A site built largely from loops poses an awkward chemical problem when nonpolar side chains lie beside charged ones. A binder has to cover the greasy surface without stripping water from charges that it cannot pair. The target here was one such case, the tRNA threonylcarbamoyladenosine biosynthesis protein TsaE from the Bacteroidota/Chlorobiota group.

Target sequence: MADLSRIDDLLPVETESPEATVTLGRKIATALERGDVVALVGDLGTGKTHLVSGVAAACGAGPGDVTSPTFTIAHEYASNPPVYHLDLYRLSGPEDVLSSGAAEYLDRDGICLVEWPERAGRLLPLDTVVLRLTHAGGDRRRIERPAMEDAQGE

Starting 72-residue minibinder: MKTRKEKDKEFIEKLKANPNLTYDEFEKEGLEFIKKNGYSPEIGMDYLVSKMGRPELEEEYEKKKKKKKKKQ

All structures and effects on binding described here came from computational prediction, not from experiment.

The starting design gathered Asp8, Phe33, Ile34, Tyr39, Tyr47 and Leu48 around the target's Leu126, while its Lys5 formed a salt bridge with the target's Asp127. Each variant was made from, and compared with, the best design so far, called the reference.

## Variant 1: positions 4, 39 and 47

R4Q, Y39H and Y47D together ranked worse than the start. The binder's Arg4 had lain against the target's Met1 and Asp127, Tyr39 against Leu126 and Asp127, and Tyr47 against Pro125 and Leu126. The variant could not be placed reliably. A carboxylate beside proline and leucine was plausibly costly, but no edit could be singled out.

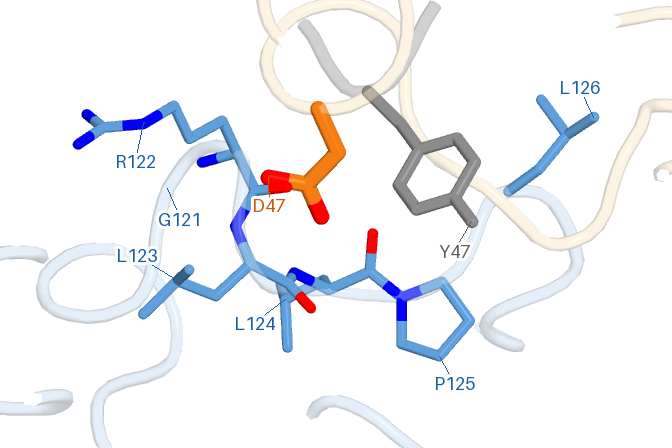
Y47D overlaid on the earlier pose near target Pro125 and Leu126, with the old side chain gray, the new one orange and target residues blue. These views use one predicted model apiece and draw its polar contacts as dashes; the text follows the consensus of the predictions, so the two can differ.

## Variant 2: positions 39, 47 and 48

The modelled interaction got weaker with Y39L, Y47L and L48V. All three original side chains had touched the target's Leu126, and their smaller replacements left the binding mode uncertain. Nonpolar character alone was apparently not enough; size and shape may have mattered too.

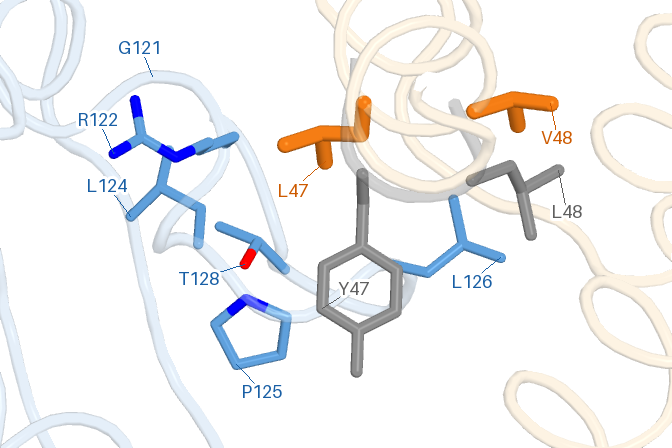
Y47L and L48V near target Leu124, Pro125 and Leu126.

## Variant 3: position 33

F33M ranked better and became the reference. In the binder's second helix, Phe33 had rested on the target's Leu126, which the flexible methionine only grazed. Elsewhere, the binder's Lys5 gained contact with the target's Met1. A small shift in fit was possible, but the contacts did not clearly explain the gain.

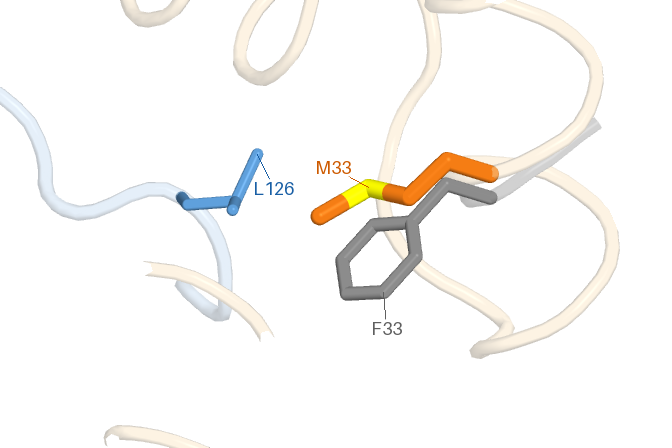
F33M beside target Leu126.

## Variant 4: positions 47 and 50

Combining Y47E with S50R made the modelled interaction much weaker. In the binder's third helix, Tyr47 had covered the target's Pro125 and Leu126, and Ser50 had met Arg122. No dependable pose remained. Either a charge on the nonpolar patch or repulsion between two arginines could have been responsible.

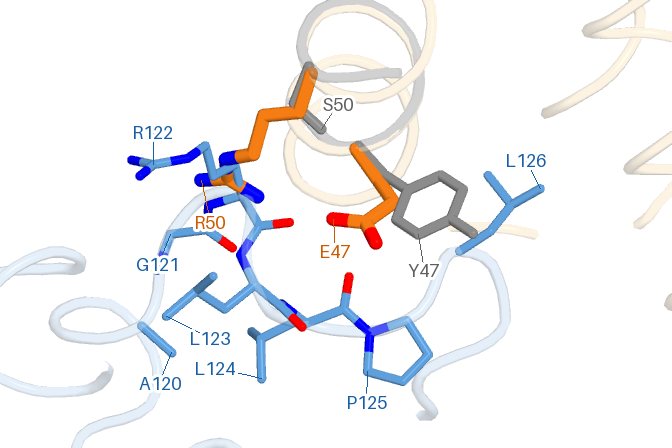
Y47E and S50R overlaid on the earlier pose near target Arg122, Pro125 and Leu126.

## Variant 5: positions 5, 34 and 41

The variant carrying K5W, I34A and P41V ranked far worse. The binder's Lys5 had contacted the target's Met1, while Pro41 and, faintly, Ile34 had touched Met148. With the new placement unresolved, the effects of added bulk, a lost charge and altered helix packing could not be separated.

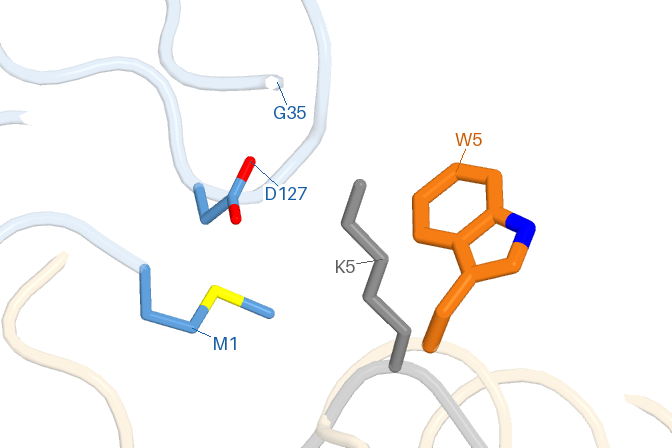
K5W overlaid on the earlier pose near target Met1, Gly35 and Asp127.

## Variant 6: positions 39, 43 and 47

Y39F, I43A and Y47A sharply weakened the modelled interaction. The binder's tyrosines had spanned the target's Pro125 to Asp127, and Ile43 had reached Leu124, Thr128 and Val130. The two alanines removed much packing surface, which may explain why no convincing pose emerged. The missing hydroxyl at position 39 could not be judged separately.

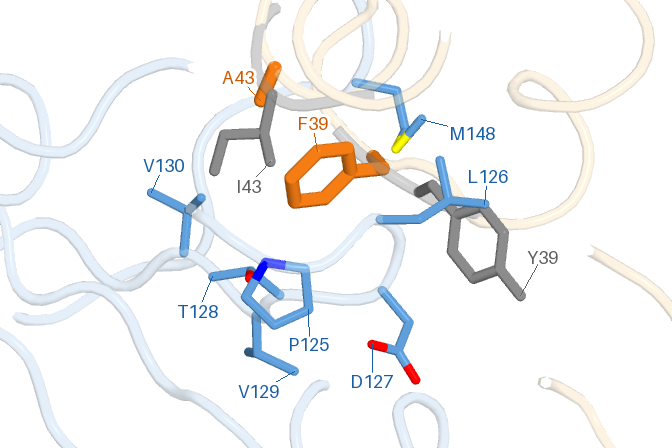
Y39F and I43A overlaid on the earlier pose near target Leu126, Asp127, Thr128 and Val130.

## Variant 7: positions 4 and 39

With R4I and Y39R, the design ranked far worse. The binder's Arg4 had leaned on the target's Met1, and Tyr39 on Leu126 and Asp127. Although an arginine might in principle pair with that aspartate, the prediction settled on no arrangement that would show it.

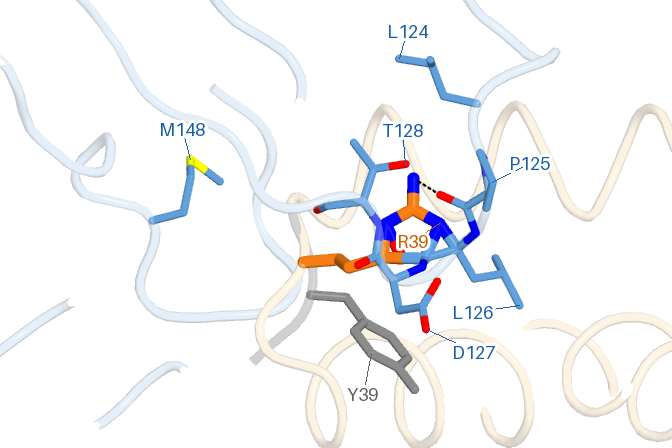
Y39R near target Leu126, Asp127 and Thr128.

## Variant 8: position 39

Y39L alone was enough to make the modelled interaction much weaker. From a binder loop, Tyr39 had lain across the target's Leu126 and Asp127; with leucine, the pose became unreliable. A broad ring with a polar tip probably suited this boundary between nonpolar and charged surface, consistent with the earlier losses involving histidine, leucine, phenylalanine and arginine here.

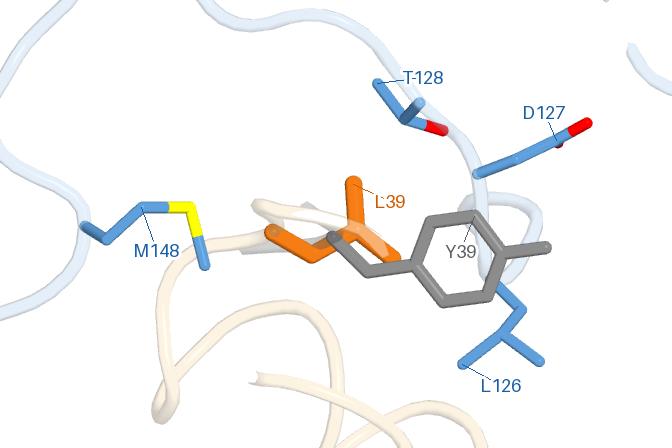
Y39L overlaid on the earlier pose near target Leu126 and Asp127.

## Variant 9: position 68

K68R left the ranking essentially unchanged, and the reference stayed. Neither lysine nor arginine at this position in the binder's last helix kept a lasting contact with the target, so exchanging one positive charge for another presumably had little to act on.

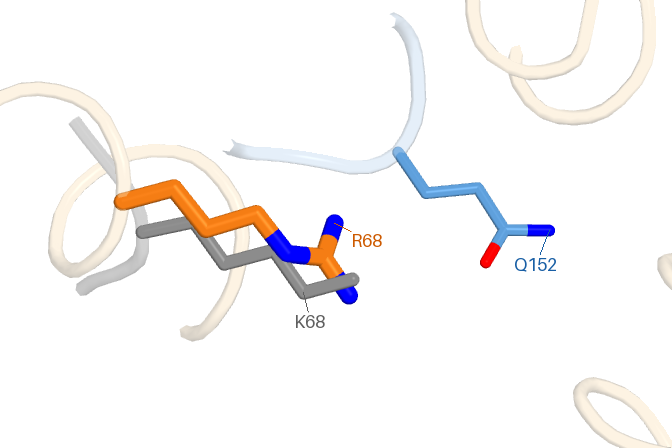
K68R with target Gln152.

## Variant 10: positions 4, 8 and 47

A far worse ranking followed R4E, D8A and Y47K. The binder's Arg4 had touched the target's Met1, Asp8 had touched Leu126, and Tyr47 both Pro125 and Leu126. The variant had no trustworthy pose. Reversing a charge near the target's Asp127 and bringing lysine to a nonpolar patch were both plausible liabilities.

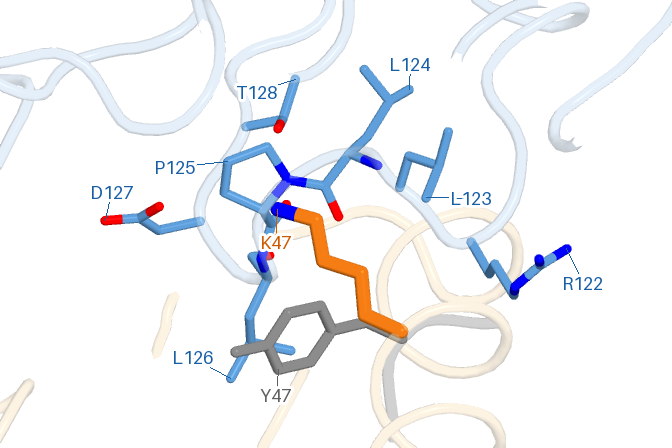
Y47K overlaid on the earlier pose near target Pro125, Leu126 and Asp127.

## Variant 11: positions 4 and 43

The modelled interaction became far weaker with R4H and I43R, and the docking was uncertain. The binder's Arg4 had met the target's Met1, while Ile43 had sat against Leu124, Thr128 and Val130. That mostly nonpolar surface seemed a poor home for a long, charged side chain, though the histidine may also have contributed.

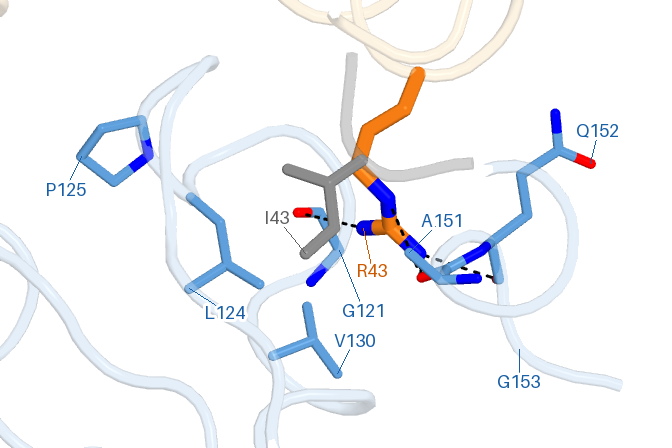
I43R near target Leu124, Pro125 and Val130.

## Variant 12: positions 37, 43 and 47

N37I, I43N and Y47I also ranked far worse, without a settled pose. The binder's Asn37 had only brushed the target's Leu4, whereas Ile43 and Tyr47 had covered the patch around Leu124 and Pro125. Making one of these polar and removing the other's ring were the likelier causes, though neither edit was isolated.

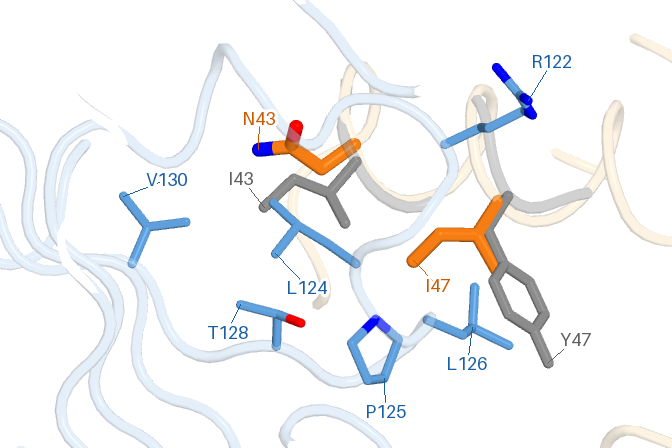
Y47I and I43N overlaid on the earlier pose near target Leu124, Pro125, Leu126 and Val130.

## Variant 13: position 4

On its own, R4W greatly weakened the modelled interaction. In the reference, Arg4 of the binder's first helix had packed against the target's Met1; tryptophan left the complex poorly defined. That modest contact hardly explained so large a loss, but a long, positive side chain may have suited the nearby acidic residues.

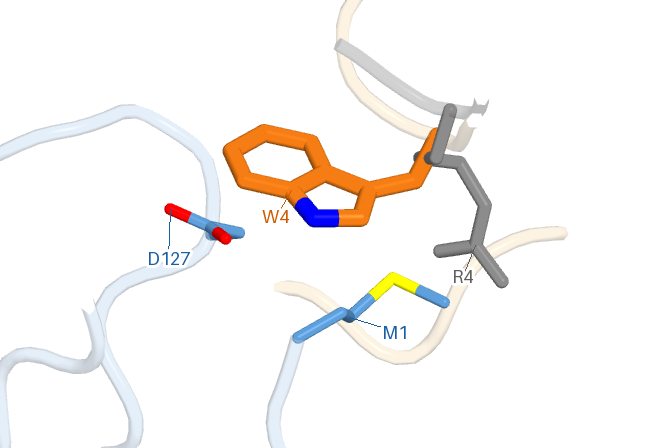
R4W near target Met1 and Asp127.

## Variant 14: positions 8, 33 and 41

D8N, M33F and P41S ranked better and were carried forward together. The binder's Asn8 kept the contact with the target's Leu126 and added a hydrogen bond to Asp127. The restored Phe33 again rested on Leu126, while Ser41 largely gave up proline's contact with Met148. The binder's Arg4 gained salt bridges to the target's Asp36 and Asp127. Removing a negative charge beside Asp127 offered an attractive explanation, but the credit belonged to the set.

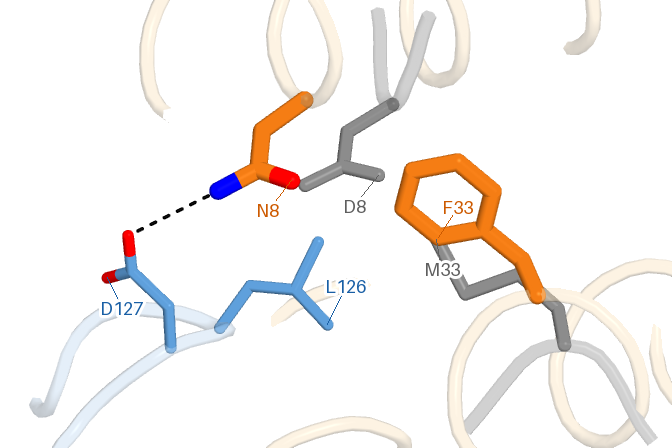
D8N and M33F beside target Leu126 and Asp127.

## Variant 15: positions 4 and 47

Against the new reference, R4L with Y47W ranked far worse. The binder's Arg4 had paired with the target's Asp36 and Asp127 and hydrogen-bonded to the Ala2 backbone, none of which a leucine side chain could do. Tyr47 had covered the target's Leu124 to Leu126. No reliable pose showed whether the larger ring could fit.

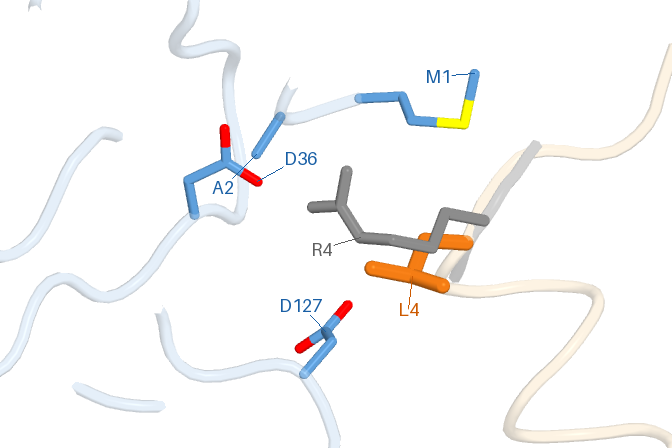
R4L overlaid on the earlier pose near target Met1, Ala2, Asp36 and Asp127.

## Variant 16: position 35

K35R made no appreciable difference to the modelled interaction and was not kept. The binder's Lys35 had no persistent partner in the reference, whereas arginine reached the target's Met148. An added contact at the rim thus did not guarantee a better ranking.

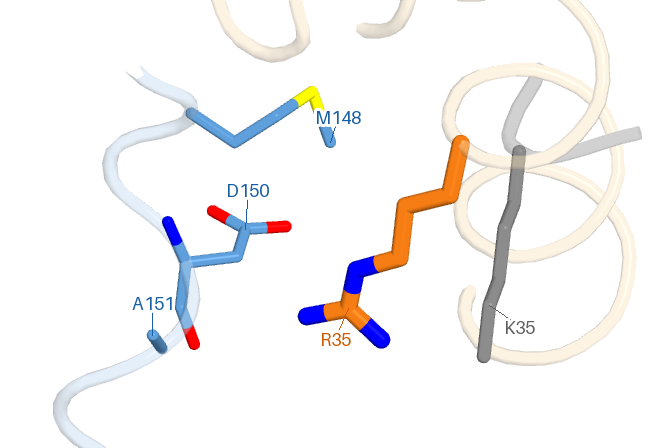
K35R near target Met148, Asp150 and Ala151.

## Variant 17: positions 40 and 43

The modelled interaction got stronger with S40N and I43V, and this variant became the reference. In the binder's loop, Asn40 packed against the target's Val130, which serine had barely reached. Val43 held on to the target's Leu124 but lost Thr128, and the binder's Lys5 lost contact with Asp127. Unlike the earlier replacements at position 43, valine preserved a branched, nonpolar shape. Whether it helped or was merely tolerated remained unknown.

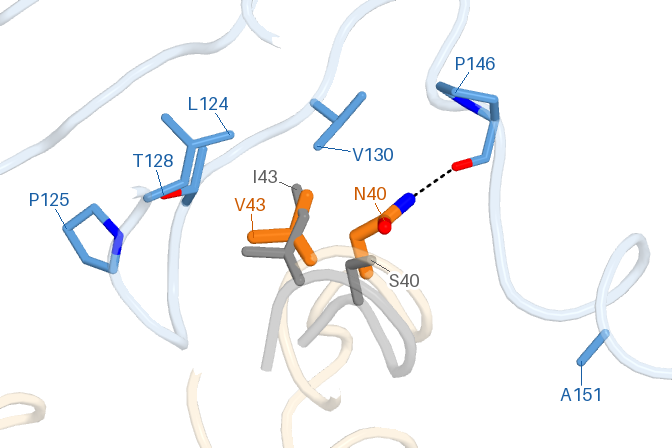
I43V and S40N near target Leu124, Thr128 and Val130.

## Variant 18: positions 8 and 23

N8T with Y23F ranked far worse. The binder's Thr8 still touched the target's Leu126 but lacked asparagine's hydrogen bond to Asp127. Position 23 made no steady target contact with either ring. New contacts from the binder's Glu27 and Lys64 to the target's Ala151, and from Ile34 to Met148, did not compensate. The lost hydrogen bond was a plausible cause, although Y23F could have acted through the binder's fold.

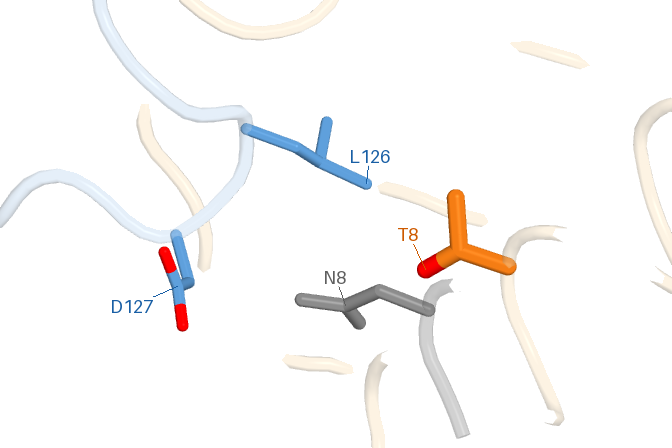
N8T beside target Leu126 and Asp127.

## The final design

Variant 17 was the best overall, ranking far better than the start with a confidently predicted interface. It retained D8N, S40N, P41S and I43V, the intermediate F33M having been reversed.

Final sequence: MKTRKEKNKEFIEKLKANPNLTYDEFEKEGLEFIKKNGYNSEVGMDYLVSKMGRPELEEEYEKKKKKKKKKQ

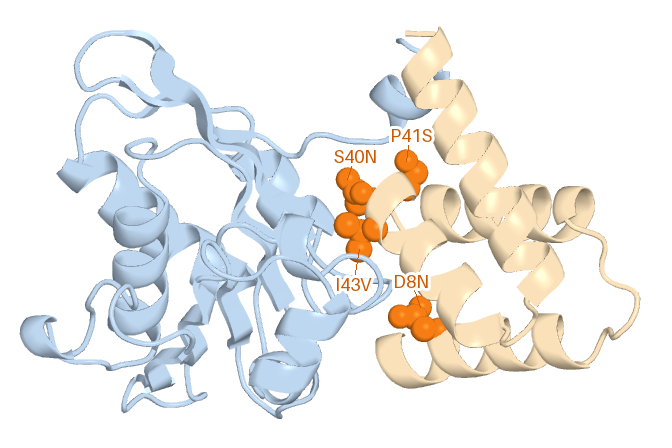
The final complex, with the target pale blue, the binder pale orange and side chains that differ from the start as orange spheres.

## What the site asked of a binder

The predictions favored a close enclosure of the target's Leu126, formed by the binder's Asn8, Phe33, Ile34, Tyr39, Tyr47 and Leu48, although methionine also served at position 33. Beside it, they favored arginine at binder position 4 to pair with the target's Asp36 and Asp127, and a neutral hydrogen-bond donor, asparagine, at position 8. A branched, nonpolar residue at binder position 43 suited the target's Leu124, with Asn40 against Val130. The binder's Asp46 and Ser50 met the target's Arg122, and the Gly38 backbone hydrogen-bonded to Arg145.

The predictions argued most directly against replacing the binder's Arg4 or Tyr39, where single edits caused large losses. Every variant lacking Tyr47 also ranked worse, as did those with alanine, asparagine or arginine at position 43, but always alongside other edits. Conservative swaps at binder positions 35 and 68 brought no predicted benefit. Overall, the models favored keeping both interface tyrosines, keeping charges off the nonpolar patch, and offering the target's Asp127 positive or neutral polar partners.